# Designing a nanobody against a DUF4065 domain-containing protein

The target, a DUF4065 domain-containing protein from Eubacteriales (possibly one domain of it): MYTVIDVAKYIILFCKEHGYSISNLKLQKLLYFVQAQFLLIRNQPAFKETIEAWDFGPVVPVAYQFFKFWGNAEIPSLVAEGAKEKILESDQAVMNEILEECAPYPASRLVEITHRQTPWREAYQKNRNNIITQMSIEEYFKNN

The starting nanobody, numbered sequentially like the target: EVQLVESGGGLVQAGGSLRLSCVASGITSGIDYMAWYRQPPGNERDWVATIGRFLPFYADSVKGRFTVSRDNAKNTLYLQMNSLEPEDTATYYCWDIKRKIWGQGTLVTVSS

Computed backbone of the complex, before any changes:
């Protein structure tokens, strides 16, 4: 299990190495899918930090606050230096599998997809930051 | 042994809708990476849509009209086809990407 910041830096590095854009909004969606991947493949979360249902999809507030300095801009590669050294190689393979699927999409498409999926849709309430539980993520993606 | 069986094809007027199903038998771990292809009369098979573990992908010609989905409790892949056009006339095949197995196909005919 990792801190969400270490996972976020790995995601940023992956995007940079593959020529994909990465903003704070997109990062939050990719963190959500990495967590879902770990719950399915490892039967354990990648990180302990909570995921919430915000207007623009799932968000990890701890990571959101850490990266909010760049607003909606591209997050620079310098931020992700050394990220691979924090993640075990076997866990890098698990992350890479889902990042290869999800990271090519722009943030707006990932948001749209998460809005149609049960974990966000059933947690979301206007003007509330309800938690998206690990159980709801695991149940949805095991069945769908 | 793993087998894929498509159903739901038929004759429909332009502007209509159809829902195709692909039932996978002999699978113990669910369906993860599946695709729909179609073969218009006298032509090669064309990619239509793919569903990965979390995300769908669509050919430009069907975006906004077709929706791919899955129900792993039933080991079934779906293709919801809306706003059908005569150019959508084809035999539709499901494809298991990792196992490299085709279904037998189901014919969709869209009349003008």
């Amino acid at each position: 299990m990792y801190t969400v910041i270490d996972v976020a830096k790995y995601i940023i590095l992956f995007c940079k190495e593959h020529g994909y854009s990465i903003s704070n909004l997109k990062l939050q969606k990719l963190l959500y899918f990495v967590q879902a991947q770990f719950l399915l493949i490892r039967n354990q979360p990648a990180f302990k930090e909570t995921i919430e249902a915000w207007d623009f999809g799932p968000v990890v507030p701890v990571a959101y606050q850490f990266f909010k300095f760049w607003g909606n801009a591209e997050i620079p590669s310098l931020v992700a230096e050394g990220a691979k050294e924090k993640i075990l190689e076997s866990d890098q393979a698990v992350m890479n599998e889902i990042l290869e699927e999800c990271a090519p999409y722009p943030a707006s498409r990932l948001v749209e997809i998460t809005h149609r999926q049960t974990p966000w849709r059933e947690a979301y309430q206007k003007n509330r930051n309800n938690i998206i539980t690990q159980m709801s993520i695991e149940e949805y993606f095991k069945n769908n | 042994e793993v087998q894929l069986v498509e159903s739901g094809g038929g004759l429909v007027q332009a502007g209509g809708s159809l829902r195709l199903s692909c039932v996978a038998s002999g699978i113990t771990s669910g369906i993860d990476y599946m695709a729909w292809y179609r073969q218009p009369p006298g032509n090669e098979r064309d990619w239509v849509a793919t569903i990965g573990r979390f995300l769908p992908f669509y050919a430009d010609s069907v975006k906004g009209r077709f929706t791919v989905s899955r129900d792993n409790a039933k080991n079934t892949l779906y293709l919801q086809m809306n706003s059908l056009e005569p150019e959508d006339t084809a035999t539709y095949y499901c494809w298991d990407i990792k196992r490299k197995i085709w279904g037998q196909g189901t014919l969709v005919t869209v009349s003008s």

All structures and binding outcomes here are computed, not measured.

## Round 1: Gly52Phe and Phe54Ile

Q: How does the starting design, our first baseline, respond to Gly52Phe and Phe54Ile together in CDR2?

A: It ranks worse. In the baseline, Gly52 only grazes the target's Glu101. Phe54 nestles among the target's Phe33, Ala36, Gln37, Leu40, Ile98 and Phe141, with backbone hydrogen bonds to Glu101 and Gln117. The variant has no reliable predicted placement. Crowding at 52 or poorer filling at 54 could be responsible, but the effects cannot be separated.

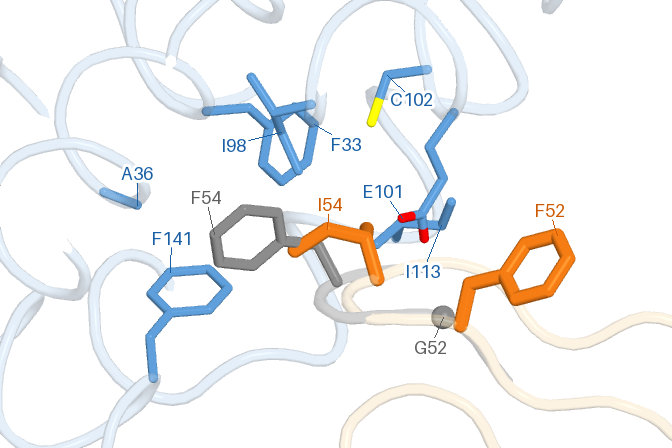
Gly52Phe and Phe54Ile near the target's Phe33, Ile98, Glu101 and Phe141, with old side chains gray, new ones orange and target residues blue. Only one of the repeated predictions is pictured each time, with dashes for its possible hydrogen bonds; the discussion ignores those that don't recur across predictions.

## Round 2: Leu55Thr

Q: What does Leu55Thr do in CDR2?

A: The variant ranks worse. Leu55 lies against the target's Phe33, Glu101, Cys102, Tyr105, Leu110 and Ile113, and makes a backbone hydrogen bond with Glu101. With threonine, the binding position becomes uncertain. A shorter, more polar side chain probably serves this largely hydrophobic pocket poorly.

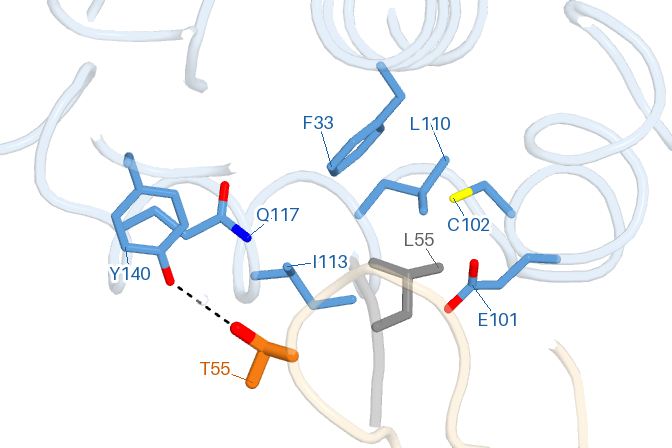
Leu55Thr beside the target's Phe33, Cys102, Leu110 and Ile113.

## Round 3: Tyr33Trp

Q: How does Tyr33Trp fare in CDR1?

A: It ranks worse than the baseline. The binder's Tyr33 hydrogen-bonds to the target's Glu101, whereas the tryptophan variant cannot be placed with confidence. Tryptophan can donate a hydrogen bond too, but its ring NH sits differently from tyrosine's hydroxyl and may miss the partner.

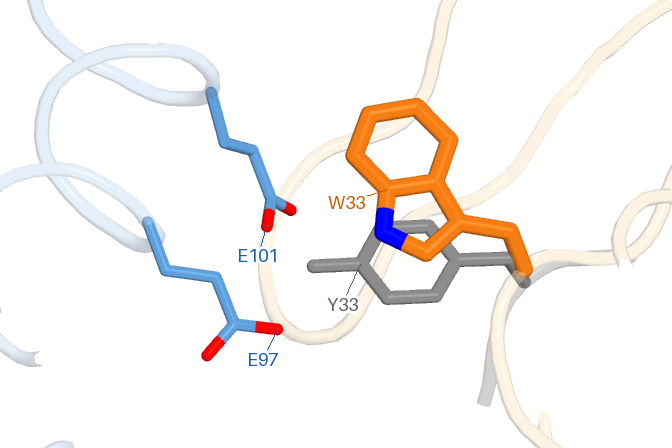
Tyr33Trp near the target's Glu97 and Glu101.

## Round 4: Leu55Phe

Q: What follows from Leu55Phe?

A: This design ranks worse, and no dependable complex emerges. Phenylalanine is hydrophobic like leucine, but its broad, rigid ring may not fit where leucine meets the target's Phe33, Leu110 and Ile113. Greasiness alone seems insufficient.

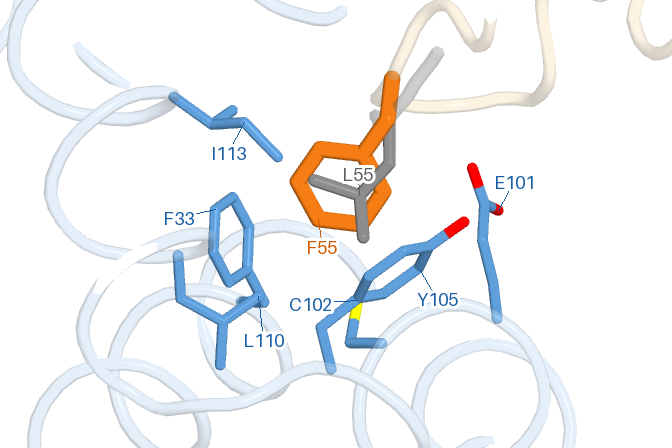
Leu55Phe amid the target's Phe33, Tyr105, Leu110 and Ile113.

## Round 5: Leu55Ile

Q: And Leu55Ile, which exchanges leucine for its isomer?

A: Isoleucine ranks worse too, with the binding position again unresolved. It has leucine's size but branches closer to the backbone. That suggests the target's pocket, or the binder loop entering it, is sensitive to shape.

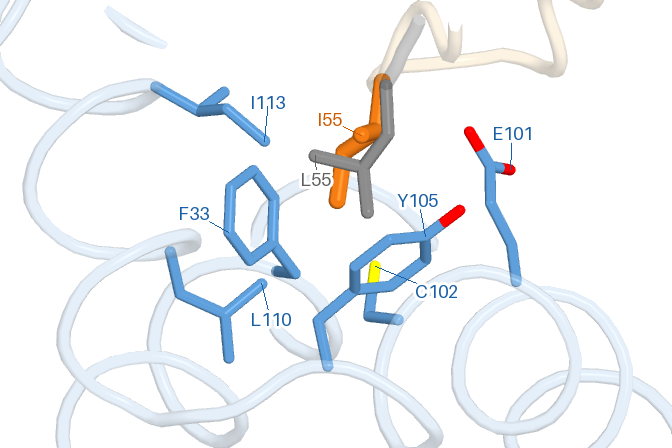
Leu55Ile with the target's Phe33, Cys102, Leu110 and Ile113.

## Round 6: Tyr33Ile

Q: Where does Tyr33Ile leave the design?

A: It ranks worse, so the starting design remains the baseline. Isoleucine's side chain cannot reproduce tyrosine's hydrogen bond to the target's Glu101, and no trustworthy placement is found. Together with the tryptophan result, this points to the value of a correctly positioned hydroxyl.

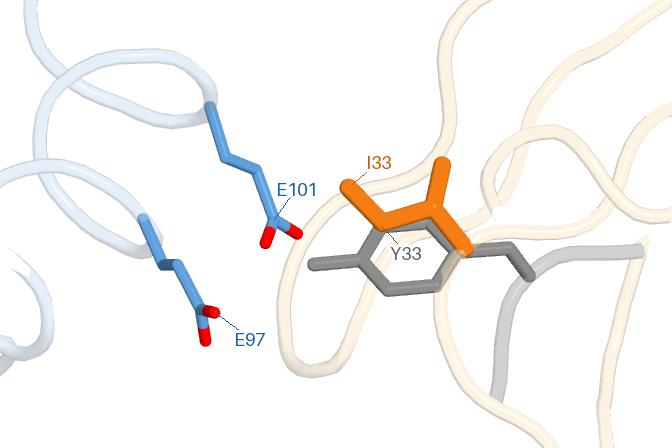
Tyr33Ile near the target's Glu97 and Glu101.

## Round 7: Phe54Met

Q: What is the effect of Phe54Met?

A: The design ranks better and becomes the baseline. Met54 keeps phenylalanine's contacts with the target's Phe33, Ala36, Gln37, Ile98 and Phe141, along with the backbone hydrogen bonds to Glu101 and Gln117, but gives up Leu40. The contacts alone do not explain the gain. A flexible hydrophobic chain may simply settle into this pocket more comfortably than a ring.

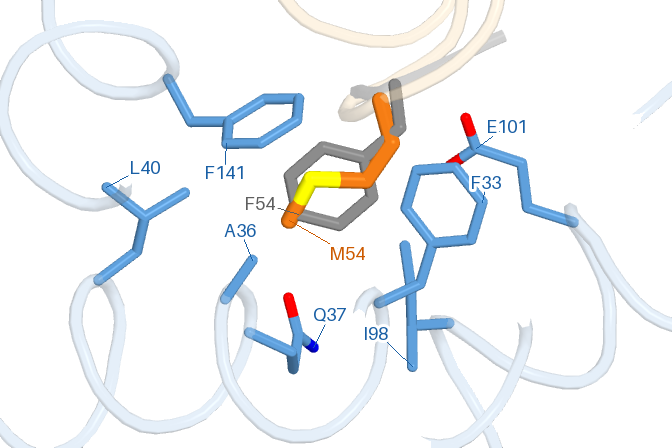
Phe54Met among the target's Phe33, Ala36, Gln37, Leu40, Ile98 and Phe141.

## Round 8: Tyr58His

Q: What does Tyr58His do in CDR2?

A: The design ranks about the same, and the replacement is not kept. Neither tyrosine nor histidine touches the target consistently here, which may be why the exchange matters little. Elsewhere, the binder's Arg53 loses contact with the target's Leu40.

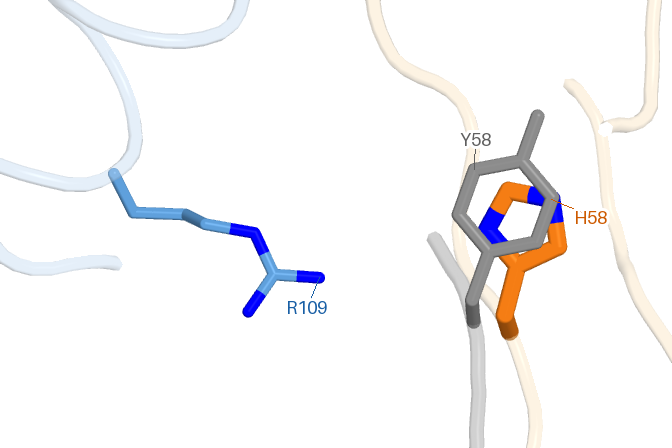
Tyr58His with the target's Arg109.

## Round 9: Leu55Arg

Q: How does Leu55Arg compare with the baseline?

A: It ranks far worse. Leucine sits against the target's Phe33, Cys102, Leu110 and Ile113, while the arginine variant has no convincing placement. Burying a long, charged side chain among these nonpolar residues is probably costly, even with the target's acidic Glu101 nearby.

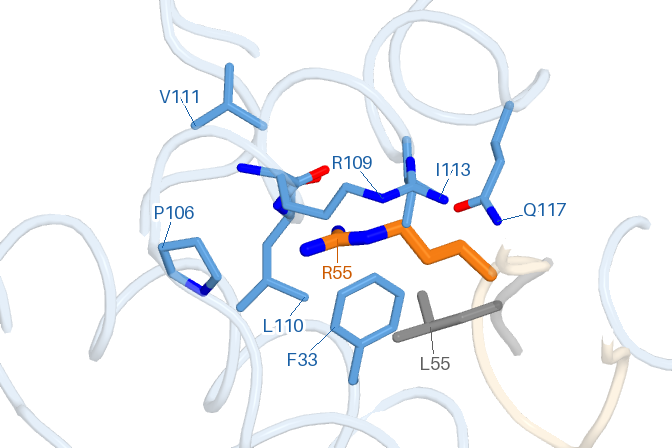
Leu55Arg, laid onto the earlier design's pose, near the target's Phe33, Arg109, Leu110 and Ile113.

## Round 10: Pro56Phe

Q: What happens with Pro56Phe in CDR2?

A: The variant ranks far better and takes over as the baseline. Proline only brushes the target's Arg109 and Ile113, whereas phenylalanine rests against Ile113 and Arg116. The ring likely covers surface that proline left open, and removing proline may also relax the loop.

The binder's Arg53 gains contact with the target's Ile98. Meanwhile, the binder's Phe57 leaves the target's Glu101, and Lys98 in CDR3 loses its salt bridge to the target's Glu97, so those interactions appear dispensable.

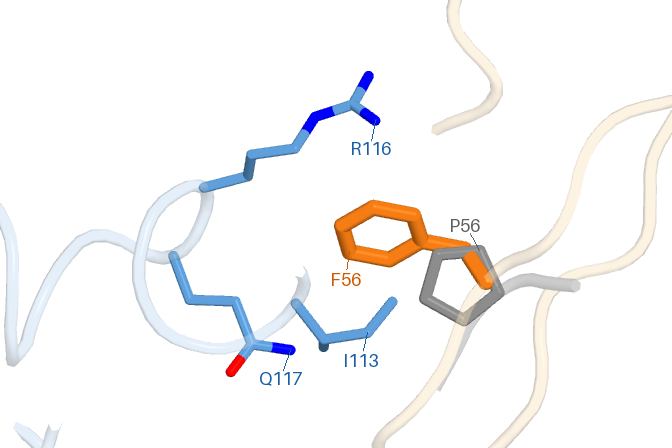
Pro56Phe beside the target's Ile113, Arg116 and Gln117.

## Round 11: Arg53Pro

Q: What comes of Arg53Pro in CDR2?

A: The result ranks far worse. Arg53 forms a salt bridge with the target's Glu97, hydrogen-bonds to Gln37, leans on Leu40 and Ile98, and makes a backbone hydrogen bond with Glu101. Proline, lacking both the charge and a backbone NH, merely touches Glu101.

The binder's Met54 picks up contact with that glutamate, but the binder's Tyr33 loses its bond to it. Framework Asn72 also loses its backbone bond to the target's Asn143. Arginine thus seems to support the interface beyond its own contacts.

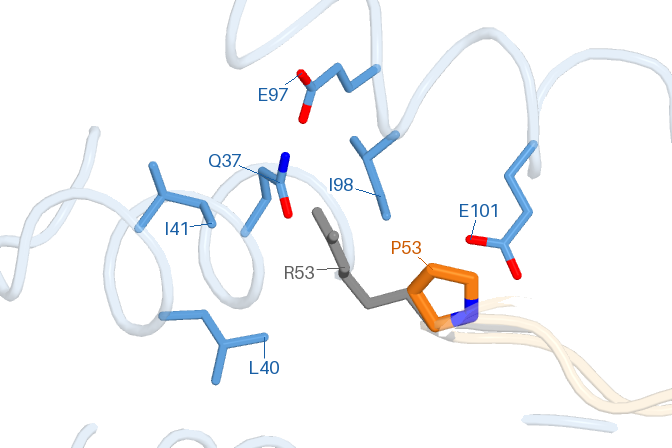
Arg53Pro near the target's Gln37, Leu40, Glu97, Ile98 and Glu101.

## Round 12: Gly30Arg and Gly52Asn

Q: How do Gly30Arg in CDR1 and Gly52Asn in CDR2 fare together?

A: The pair ranks better, and both enter the baseline. Gly30 has no lasting contact, but Arg30 reaches the target's Leu40 and hydrogen-bonds to the backbone of Phe141 and Lys142. Arginine is well suited to donating bonds to carbonyls near a helix end like this one. Asn52 rests against the target's Glu101, which glycine hardly reaches. Either replacement, or both, could supply the gain.

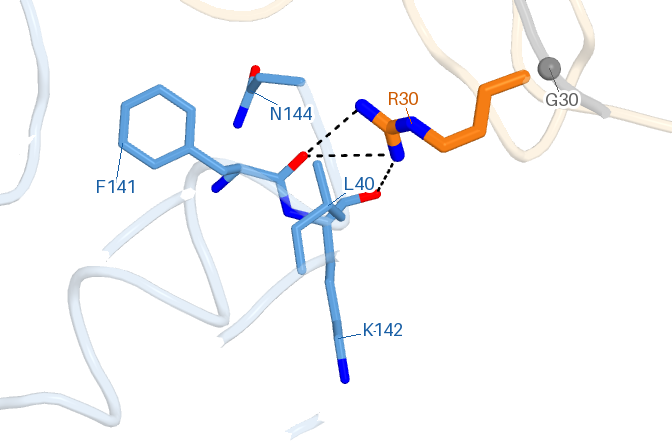
Gly30Arg with the target's Leu40, Phe141, Lys142 and Asn144.

## Round 13: Tyr58Glu

Q: What does Tyr58Glu do to the design?

A: Glutamate ranks better and is carried forward. In the baseline, Tyr58 just skims the target's Arg116, while Glu58 forms a salt bridge with it. The binder's Phe56 also gains contact with the target's Gln117. Negative charge plausibly provides what histidine did not, although histidine was tried on an earlier baseline.

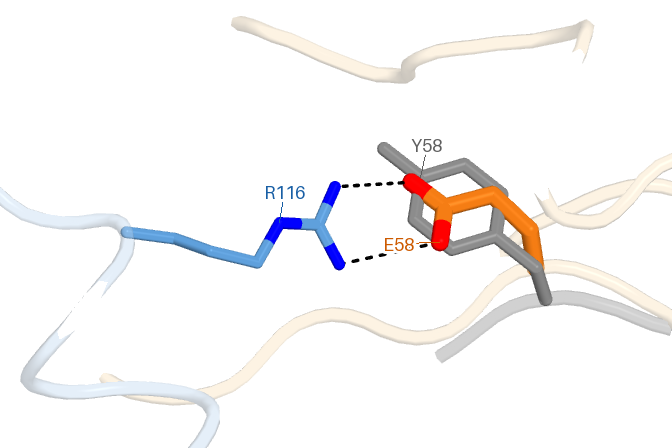
Tyr58Glu beside the target's Arg116.

## Round 14: Leu55Trp

Q: Where does Leu55Trp rank?

A: Far worse than the baseline. Tryptophan still touches the target's Phe33, Cys102, Tyr105 and Ile113, but loses Leu110 and both the contact and backbone bond with Glu101. The nanobody shifts. Its Tyr33 gains contact with the target's Glu101 and a hydrogen bond to Tyr105, and its Phe57 meets the target's Glu112, but its Arg30 lets go of the target's Leu40, Phe141 and Lys142. The large ring probably prevents the loop from seating as before.

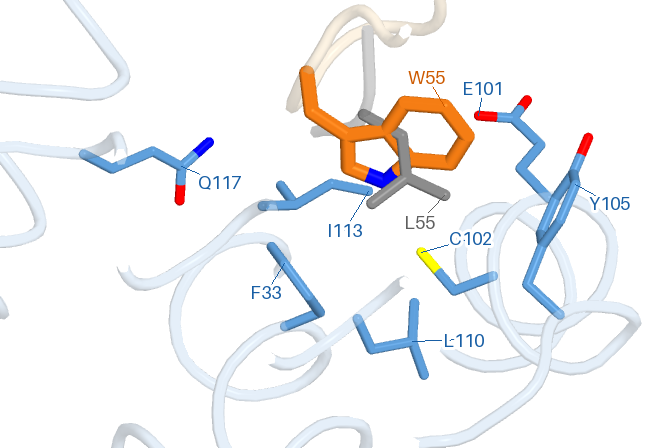
Leu55Trp among the target's Phe33, Glu101, Cys102, Tyr105, Leu110 and Ile113.

## Round 15: Phe57Leu

Q: What is the outcome of Phe57Leu in CDR2?

A: The design ranks worse. Both side chains lie against the target's Tyr105 and Arg109, though with leucine the binder's Phe56 loses the target's Gln117. The contacts say little about why, but a flat aromatic ring may suit tyrosine and arginine neighbours better.

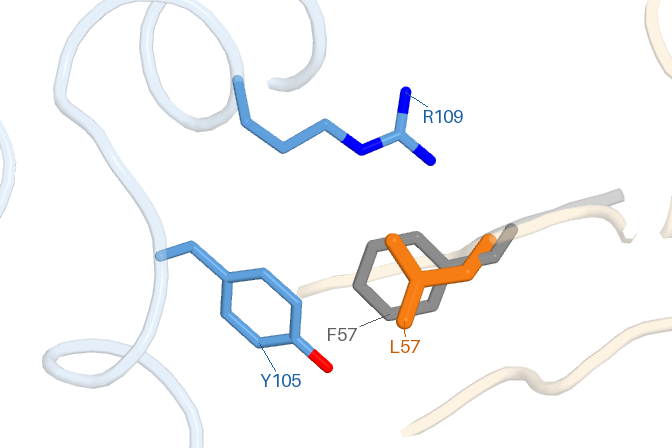
Phe57Leu next to the target's Tyr105 and Arg109.

## Round 16: Asn52Gln

Q: How does Asn52Gln fare?

A: It ranks about level, so Asn52 stays. Both amides rest against the target's Glu101, while the binder's Met54 loses a contact with the target's Cys102 in the variant. The position seems to tolerate the slightly longer chain without benefiting from it.

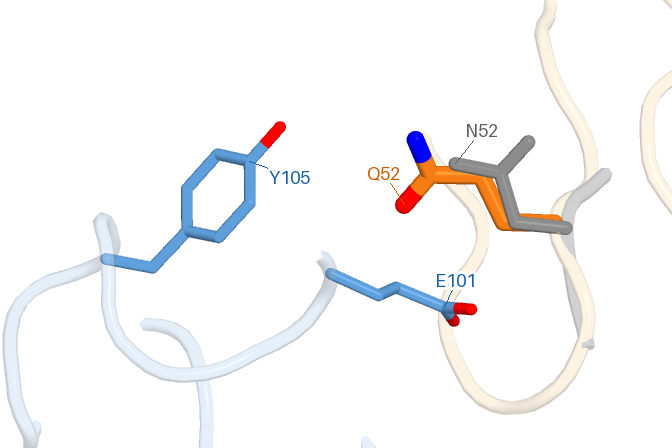
Asn52Gln near the target's Glu101 and Tyr105.

## Round 17: Leu55Gly and Phe57Tyr

Q: What do Leu55Gly and Phe57Tyr do together?

A: The combination ranks far worse and is dropped. Glycine vacates leucine's pocket, only grazing the target's Ile113 and Gln117. Tyr57 keeps phenylalanine's contacts with the target's Tyr105 and Arg109 and adds a hydrogen bond to Tyr105.

The nanobody shifts much as in round 14. Its Tyr33 and Asn52 gain interactions around the target's Glu101 and Tyr105, while its Arg30 loses its hold. The emptied pocket is the likelier cause given the other results at 55, but Phe57Tyr is not tested alone.

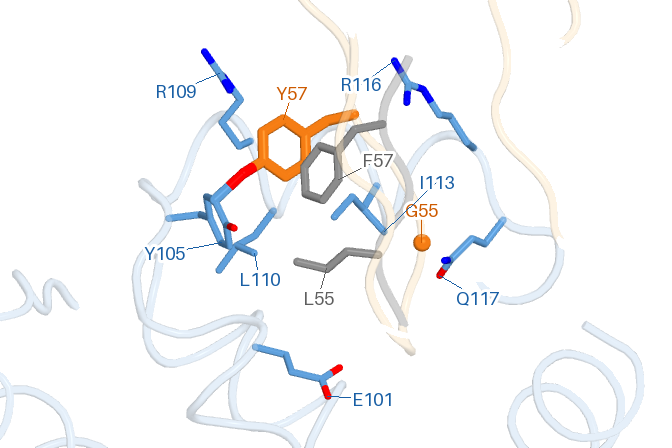
Leu55Gly and Phe57Tyr near the target's Glu101, Tyr105, Arg109, Leu110 and Ile113.

## The final design

The best design overall comes from round 13 and carries Gly30Arg, Gly52Asn, Phe54Met, Pro56Phe and Tyr58Glu. It ranks far better than the start, and its interface is predicted with confidence.

Final sequence: EVQLVESGGGLVQAGGSLRLSCVASGITSRIDYMAWYRQPPGNERDWVATINRMLFFEADSVKGRFTVSRDNAKNTLYLQMNSLEPEDTATYYCWDIKRKIWGQGTLVTVSS

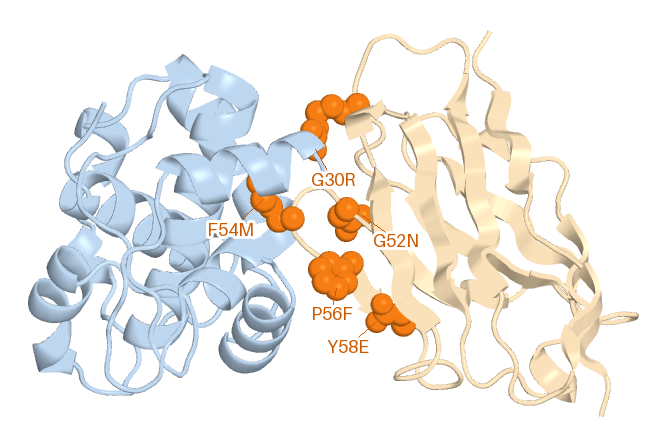
The whole final complex, with the target pale blue, the binder pale orange and side chains that differ from the start as orange spheres.

## What this target wants from a binder

The predictions favor an interface carried by CDR2 on a mostly helical surface. At its core, flexible Met54 fills the space by the target's Phe33, Ala36, Ile98 and Phe141, and Leu55 fits beside the target's Cys102, Leu110 and Ile113. Aromatic rings are favored at binder position 56, against the target's Ile113 and Arg116, and at 57, against its Tyr105 and Arg109.

Around this core, the predictions favor matched polar partners: the binder's Arg53 for the target's Glu97 and Gln37, Glu58 for its Arg116, and Tyr33 for its Glu101. Arg30 and an amide at 52 are supported only as a pair. Framework Arg70 and Asn72 hydrogen-bond to the backbone at the target's C-terminal end, though neither is tested.

Above all, the predictions argue against replacing Leu55, since smaller, larger, differently branched and charged substitutes all appear in designs that rank worse. They also disfavor proline at 53, tryptophan or isoleucine at 33, leucine at 57, and Phe52 combined with Ile54.